# Side-chain replacements in a nanobody against a metal-sensitive transcriptional regulator

The target, a metal-sensitive transcriptional regulator from the Patescibacteria group: MHKLQKKEVLRRLSIISGHLKRVTKMVEDDQYCIDTLNQSLAVQRALQKVDSLILDNHLHSCVSDALKGQGKKSDQAISELLSLYERSAR

The starting nanobody, numbered sequentially along its chain: EVQLQESGGGLVQAGGSLRLSCAASGRTLSTIPFGWFRQAPGKEREFVAEINADGDSTYYADSVKGRFTISRDNAKNTVYLQMNSLKPEDTAVYYCAAINLETLDYDYWGQGTQVTVSS

A model of the two together, with the target as the first chain:
């Protein structure tokens, strides 16, 4: 992963970590369950954005490998992505 | 549905100081990171500073490091930018902004406050 992209992923994960600590506190304090659930869903949405950024970086690597004539390495990466997708589509 | 209103801008001589305030309203503001941005005439808006929800982690653009300090008072739902050792190059409209925790982008913006630094 490129150094600048890694820093941005880490920054976003730090924000999400702080938000999740907030959700934990809401549960500990017995706050209204719908408010807690809305915050938990927001954490999930933010994680999906980070996942998309990681995947975007990986896809660019796959395209670069294909353009360099490394088709076998590119094919393996595509297979790994398909497996990941099937797992997430439960 | 975060609402932001900046204040404290004005005219100041080089070497002087100003403190900008950003009054925030909306839900659960104490969990939201905030930032300050600025835009000089004819230039693109640029990042100035960011503060996390707890106030214990801050980030600064290199051009303001050591001179500007971002802080927050969660009890008052207010974010501050203390600007010291001001230079004419700091002349800009300053915007307060907040991160949308779902997108992790700065989606909420104030209308801006003018800071003018005379030589």
């Amino acid at each position: 992963m490129h150094k600048l992209q890694k820093k941005e992923v880490l920054r976003r994960l730090s924000i999400i970590s702080g938000h999740l600590k907030r959700v934990t506190k809401m549960v500990e304090d017995d706050q209204y369950c719908i408010d807690t659930l809305n915050q938990s869903l927001a954490v999930q949405r933010a994680l999906q954005k980070v996942d998309s950024l990681i995947l975007d970086n990986h896809l660019h690597s796959c395209v670069s490998d294909a353009l360099k004539g490394q088709g076998k390495k590119s094919d393996q990466a595509i297979s790994e992505l398909l497996s990941l997708y099937e797992r997430s589509a439960r | 549905e975060v609402q932001l209103q900046e204040s404290g801008g004005g005219l100041v001589q080089a070497g002087g100081s100003l403190r900008l305030s950003c009054a925030a309203s909306g839900r659960t503001l104490s969990t939201i990171p905030f930032g300050w941005f600025r835009q000089a005439p004819g230039k693109e808006r640029e990042f100035v500073a960011e503060i996390n929800a707890d106030g214990d982690s801050t980030y600064y653009a290199d051009s303001v490091k050591g001179r500007f300090t971002i802080s927050r008072d969660n009890a008052k739902n207010t974010v501050y930018l203390q600007m010291n050792s001001l230079k004419p190059e700091d002349t800009a409209v300053y915007y307060c902004a907040a991160i949308n925790l779902e997108t992790l982008d700065y989606d909420y913006w104030g209308q801006g406050t003018q800071v003018t630094v005379s030589s």

All structures and outcomes below were computed from models of the interface, not measured.

1. Replacing the binder's threonine 28 with glutamate and leucine 104 with glutamine seemed to diminish predicted affinity relative to the starting design, the first reference. No reliable pose emerged. Thr28 in CDR1 had only grazed target Arg22, but Leu104 in CDR3 had nestled against target Arg12, Ile15, Ile16 and Ala46. A polar amide probably suited that largely hydrophobic patch poorly.

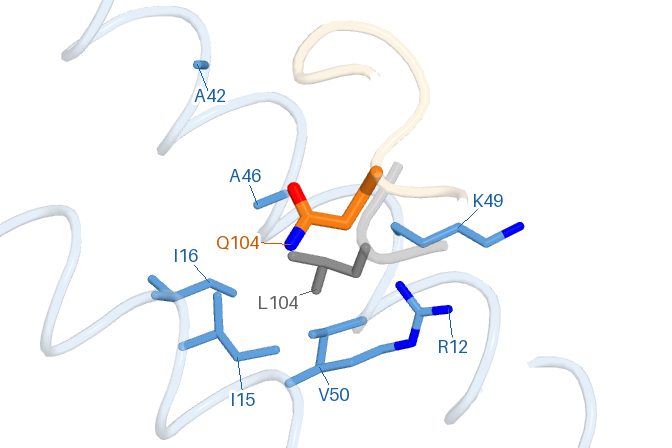
Leucine 104 to glutamine near target Arg12, Ile15, Ile16 and Ala46, with the old side chain gray, the new one orange and target residues blue. Only one of the repeated predictions is pictured each time, with dashes for its possible hydrogen bonds; the text follows the consensus of the predictions, so the two can differ.

2. When the binder took on threonine 31 to glutamate and tyrosine 59 to arginine, its predicted engagement was enhanced. Glu31 in CDR1 still leaned on target Arg22 and added a backbone-mediated hydrogen bond to it. Arg59 in CDR2 reached target Arg11, which the tyrosine had not steadily touched, despite their like charges. Either might have helped, and this candidate became the reference.

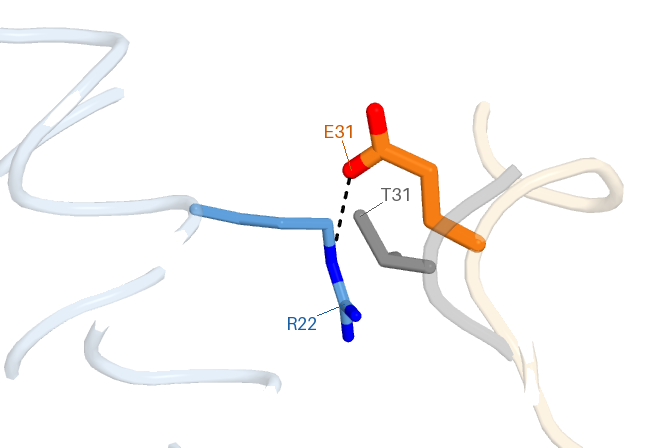
Threonine 31 to glutamate beside target Arg22.

3. Glutamate 31 to valine and glutamate 102 to leucine were evaluated together, giving a far looser predicted binder than the reference. Its placement was uncertain. Besides Glu31's hold on target Arg22, the replacements disturbed CDR3's Glu102, which had touched target Ala42, formed a salt bridge with Arg45 and hydrogen-bonded backbone to backbone with Ala46. Removing two acids from beside arginines was plausibly costly.

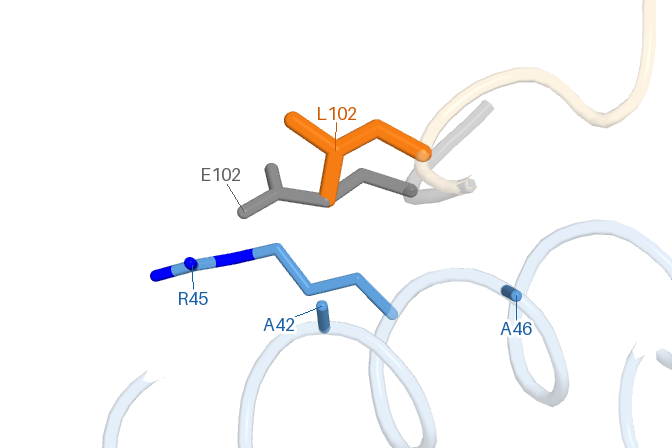
Glutamate 102 to leucine near target Ala42, Arg45 and Ala46.

4. With glutamate 50 to glutamine and glutamate 102 to leucine, the modelled interaction suffered greatly, and no dependable pose was found. Glu50 in CDR2 had formed a salt bridge with target Arg11. Glutamine has a similar shape but no charge, though its effect could not be separated from the loss of Glu102.

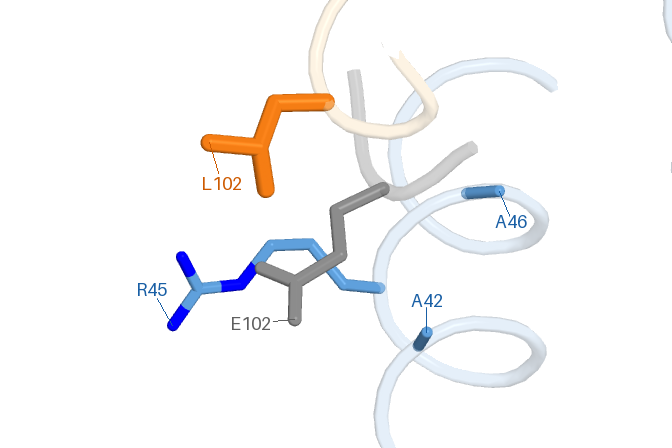
Glutamate 102 to leucine, with target Ala42, Arg45 and Ala46.

5. For arginine 59 to histidine with isoleucine 99 to leucine, predicted affinity sank below the reference. His59 lost touch with target Arg11. Leu99 in CDR3 pressed on target Ile15, which isoleucine had only brushed, but the binder's Pro33 and Leu104 lost their packing there. One gain may have displaced more useful contacts.

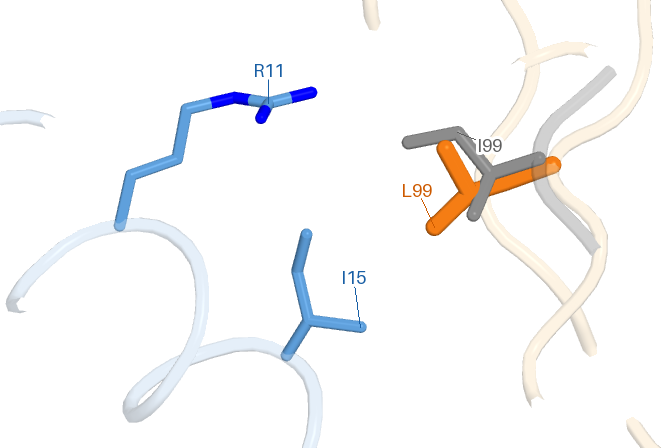
Isoleucine 99 to leucine near target Arg11 and Ile15.

6. Arginine 27 to serine and proline 33 to tryptophan, both in CDR1, seemed to enhance predicted affinity. Position 27 made no lasting contact either way. Pro33 had rested on target Ile15, whereas the broad tryptophan ring covered Arg11, Ser14 and Ile15, making it the likelier contributor. The binder's Ile99 also settled onto Ile15, while its Thr103 lost a backbone hydrogen bond to target Arg12. This became the reference.

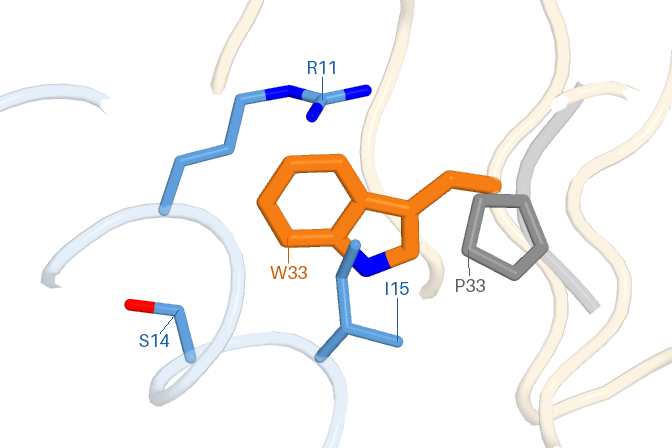
Proline 33 to tryptophan beside target Arg11, Ser14 and Ile15.

7. When the binder took on glutamate 50 to tryptophan and glutamate 102 to leucine, its predicted engagement was severely impaired. The model could not place it confidently. As in candidate 4, the acids facing target Arg11 and Arg45 were both gone, and aromatic bulk apparently did not compensate.

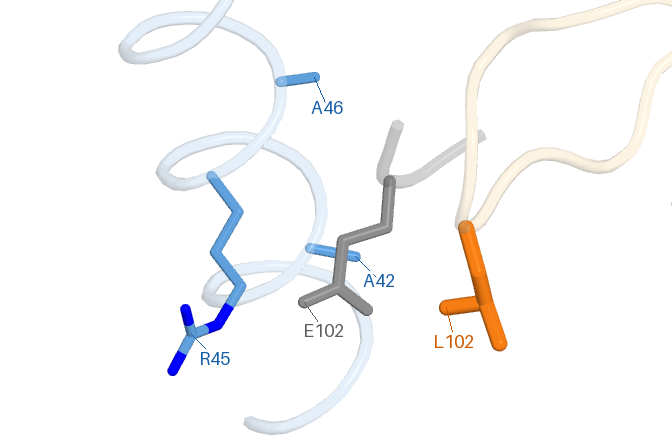
Glutamate 102 to leucine beside target Ala42, Arg45 and Ala46.

8. Glutamate 31 to arginine with leucine 104 to phenylalanine gave a much looser predicted binder. Arg31 lay against target Lys21 and Arg22, both positive like itself. Phe104 kept leucine's partners, reached target Lys49 and made a backbone hydrogen bond to Arg11. The pose shifted, bringing new contacts, including a salt bridge from binder Asp54 to target Lys21, but breaking Glu50's bridge to Arg11. Charge repulsion or extra bulk could have driven the move.

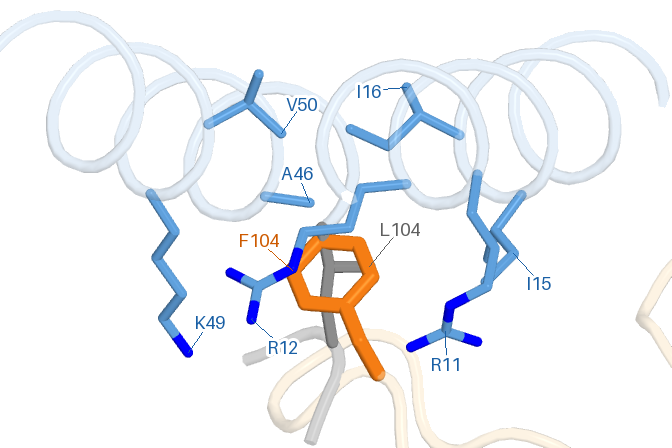
Leucine 104 to phenylalanine among target Arg11, Arg12, Ile15, Ile16, Ala46 and Lys49.

9. With leucine 104 to isoleucine and aspartate 105 to alanine, the modelled interaction suffered. Ile104 touched the same target residues as leucine, but Ala105 could not maintain aspartate's salt bridge from CDR3 to target Arg12. That lost charge pair was the more evident explanation.

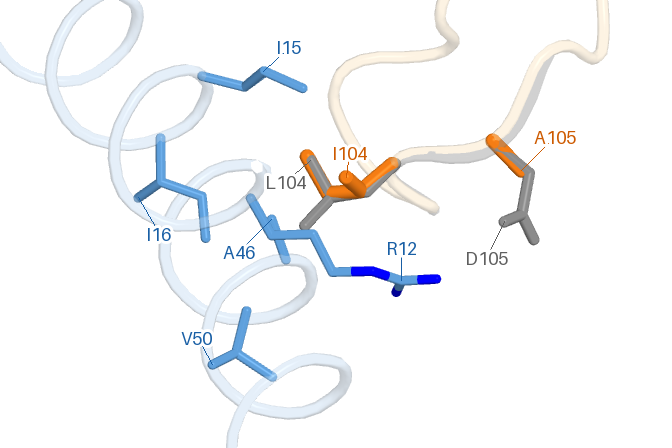
Leucine 104 to isoleucine and aspartate 105 to alanine near target Arg12, Ile15, Ile16 and Ala46.

10. For threonine 28 to methionine with serine 30 to arginine, predicted affinity rose above the reference. Thr28 had just skimmed target Gln39, while the longer, flexible methionine packed against both Gln39 and Arg22. Position 30, also in CDR1, had no stable partner before or after, so methionine's reach probably mattered more. Both replacements entered the new reference, in which Glu31 formed a salt bridge with Arg22.

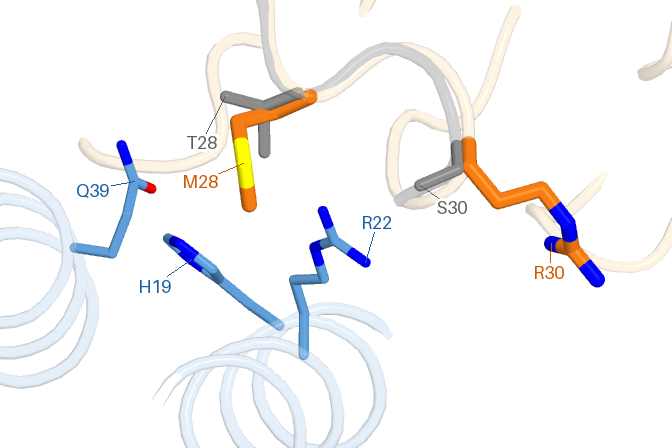
Threonine 28 to methionine and serine 30 to arginine near target His19, Arg22 and Gln39.

11. Leucine 101 to glutamine and threonine 103 to glutamate, both in CDR3, seemed to diminish predicted affinity. Gln101 stayed against target His19, and Glu103 turned a glancing contact with target Lys49 into a salt bridge. However, the binder's Glu102 lost its backbone bond to target Ala46, suggesting that the loop sat less well.

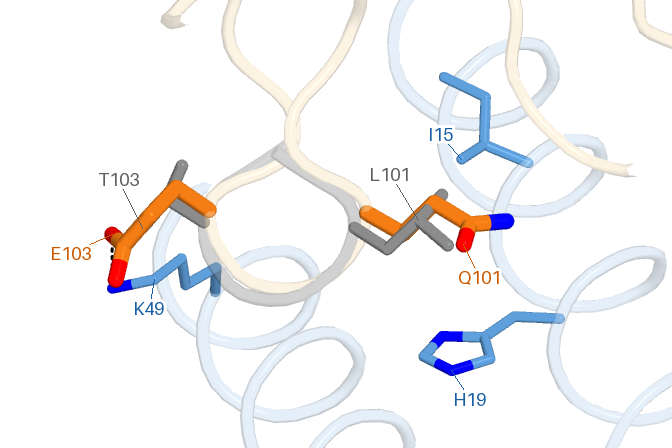
Leucine 101 to glutamine and threonine 103 to glutamate near target Ile15, His19 and Lys49.

12. When the binder took on leucine 101 to tyrosine and leucine 104 to methionine, its predicted engagement was badly impaired. The leucines had covered target His19 and the patch around Ile15 and Ile16. Their replacements may have fitted these surfaces poorly, but without a credible pose the cause remained open.

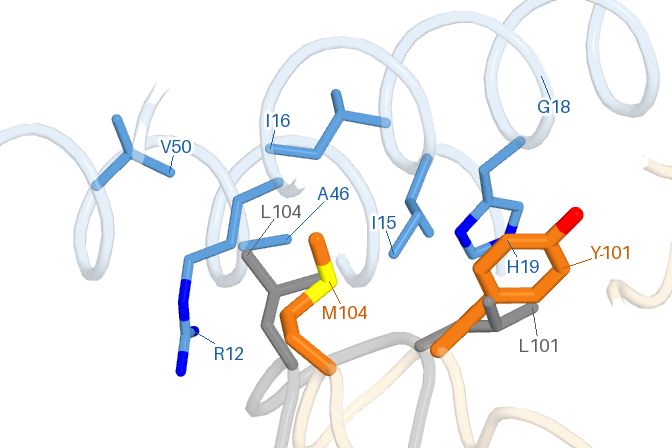
Leucine 101 to tyrosine and leucine 104 to methionine near target Ile15, Ile16, His19 and Ala46.

13. Leucine 101 to arginine with glutamate 102 to leucine produced a far looser predicted binder. Arg101 still met target His19. Leu102 retained target Ala42 but lost both Arg45 and the backbone bond to Ala46. Making the loop more positive probably also worked against it on this arginine-rich face.

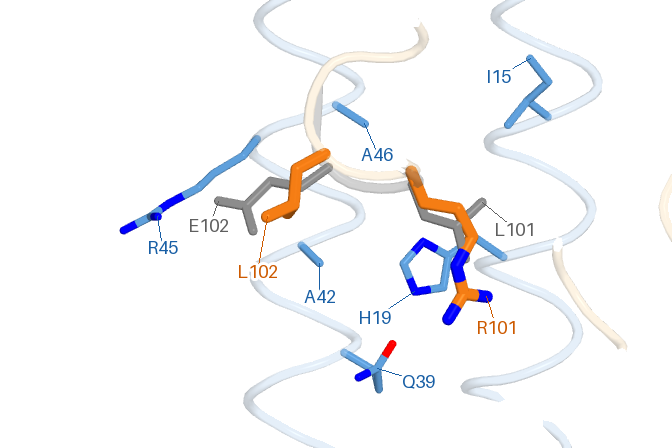
Leucine 101 to arginine and glutamate 102 to leucine near target His19, Ala42, Arg45 and Ala46.

14. With threonine 103 to glutamate and aspartate 105 to tryptophan, the modelled interaction suffered. Glu103 again bridged to target Lys49, and again the bond between binder Glu102 and target Ala46 vanished. Trp105 gave up the salt bridge to target Arg12 and found no steady partner. The new charge pair apparently did not repay these losses.

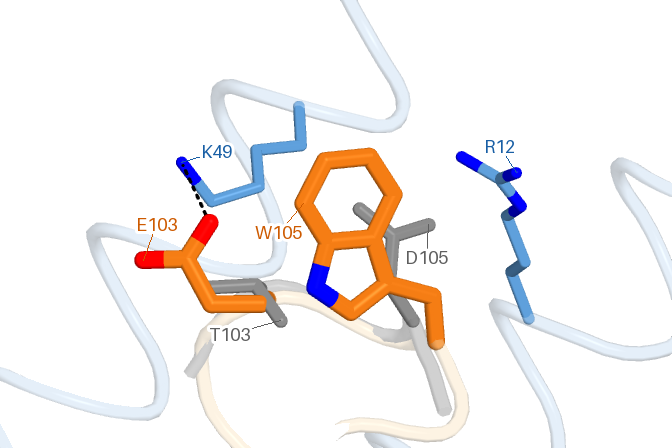
Threonine 103 to glutamate and aspartate 105 to tryptophan near target Arg12 and Lys49.

15. For aspartate 105 to glutamate with tyrosine 106 to arginine, predicted affinity sank far below the reference. Glu105 kept the charge but not the salt bridge, merely brushing target Arg12 and Lys49. Position 106 went from grazing target Arg11 to grazing Arg12. The pose moved, and Glu102's backbone bond to target Ala46 broke. The longer acid or the added positive charge might have been responsible.

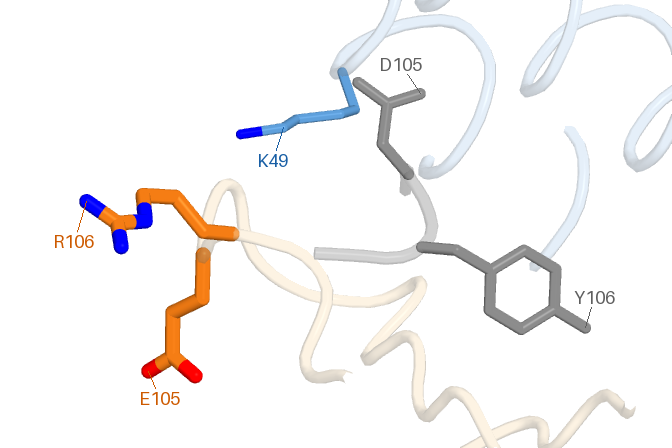
Aspartate 105 to glutamate and tyrosine 106 to arginine near target Lys49, with the old binder laid onto the new pose.

16. Leucine 101 to threonine and glutamate 102 to arginine seemed to diminish predicted affinity sharply. Thr101 added a hydrogen bond to target His19, but Arg102 kept only target Ala42, losing Arg45 and the Ala46 bond. The binder's Glu31 also lost its bridge to target Arg22. Repulsion between Arg102 and Arg45 was a plausible contributor.

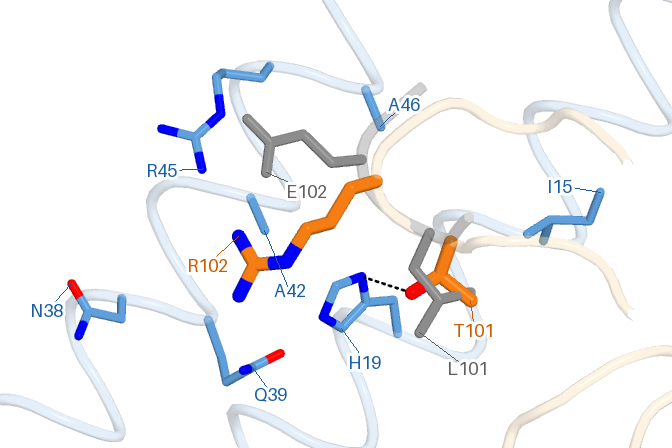
Leucine 101 to threonine and glutamate 102 to arginine near target His19, Ala42, Arg45 and Ala46.

17. When the binder took on glutamate 31 to aspartate and glutamate 102 to methionine, its predicted engagement was impaired. Asp31 preserved the salt bridge to target Arg22, and Met102 preserved the contacts with target Ala42, Arg45 and Ala46. The contacts therefore did not explain the decline, although losing a negative charge near Arg45 might have mattered.

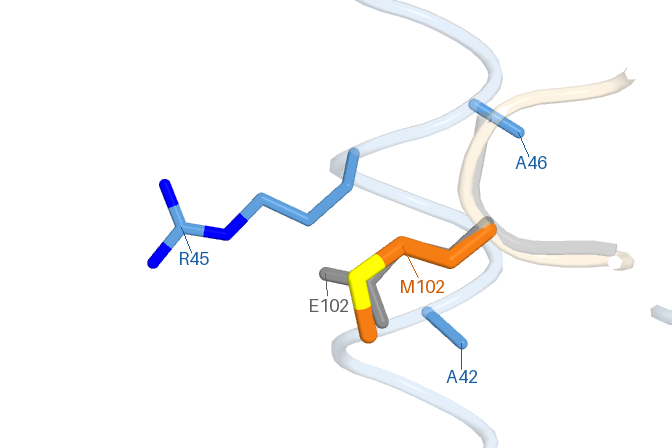
Glutamate 102 to methionine beside target Ala42, Arg45 and Ala46.

18. Isoleucine 99 to valine with leucine 101 to glutamine gave a looser predicted binder. The shorter Val99 scarcely reached target Ile15, on which isoleucine had packed. Gln101 remained on target His19 but, as in candidate 11, Glu102's backbone bond to target Ala46 disappeared. Reduced hydrophobic contact may have unsettled the loop.

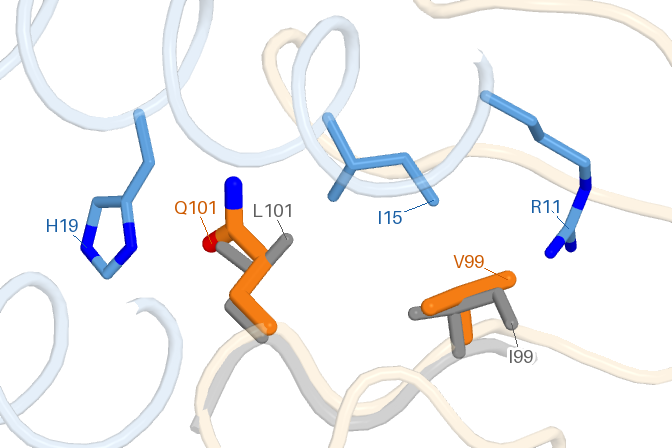
Isoleucine 99 to valine and leucine 101 to glutamine near target Arg11, Ile15 and His19.

19. With isoleucine 99 to threonine and leucine 104 to glutamate, the modelled interaction suffered heavily. Neither new residue packed on target Ile15. Glu104 formed a salt bridge with target Arg12, and binder Thr103 regained its backbone bond there, but the Glu31 bridge to target Arg22 and the Glu102 bond to target Ala46 were lost. Placing a charge against the hydrophobic patch probably cost more than it gained.

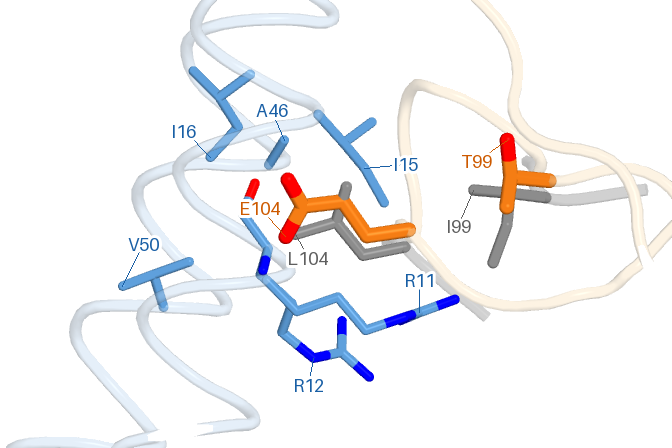
Isoleucine 99 to threonine and leucine 104 to glutamate near target Arg12, Ile15, Ile16 and Ala46.

Candidate 10 was the best overall, predicted to bind far better than the start, with moderate confidence in its interface. It carried Ser27, Met28, Arg30, Glu31, Trp33 and Arg59.

Its sequence: EVQLQESGGGLVQAGGSLRLSCAASGSMLREIWFGWFRQAPGKEREFVAEINADGDSTRYADSVKGRFTISRDNAKNTVYLQMNSLKPEDTAVYYCAAINLETLDYDYWGQGTQVTVSS

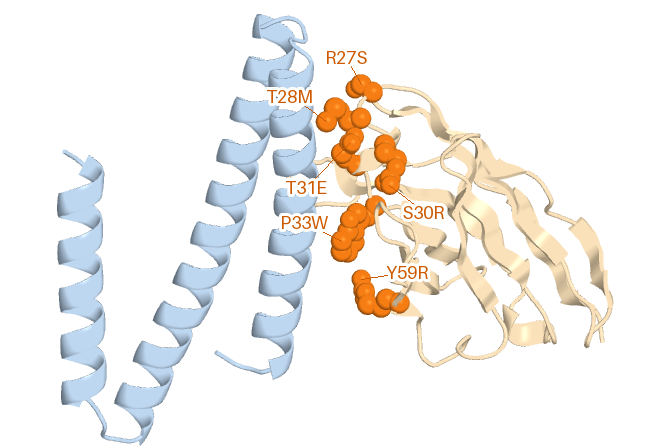
The final complex, with the target pale blue, the binder pale orange and side chains that differ from the start as orange spheres.

On this helical target, the predictions favored hydrophobic packing flanked by well-placed acids. The binder's Trp33, Ile99 and Leu104 covered target Ile15 and its neighbors, Leu101 lay on His19, and Met28 reached Arg22 and Gln39. The binder's Glu31, Glu50 and Asp105 paired with target Arg22, Arg11 and Arg12, respectively, while Glu102 sat against Arg45 and bonded through its backbone to Ala46. Because replacements came in pairs, these individual preferences remain inferences.

The predictions argued against removing or reversing those charges, putting polar side chains at binder positions 99, 101 or 104, and pursuing new salt bridges at the expense of the Ala46 bond. Positive residues were tolerated at binder positions 30 and 59, but every favored candidate left the CDR3 sequence unchanged and extended the contacts of CDR1.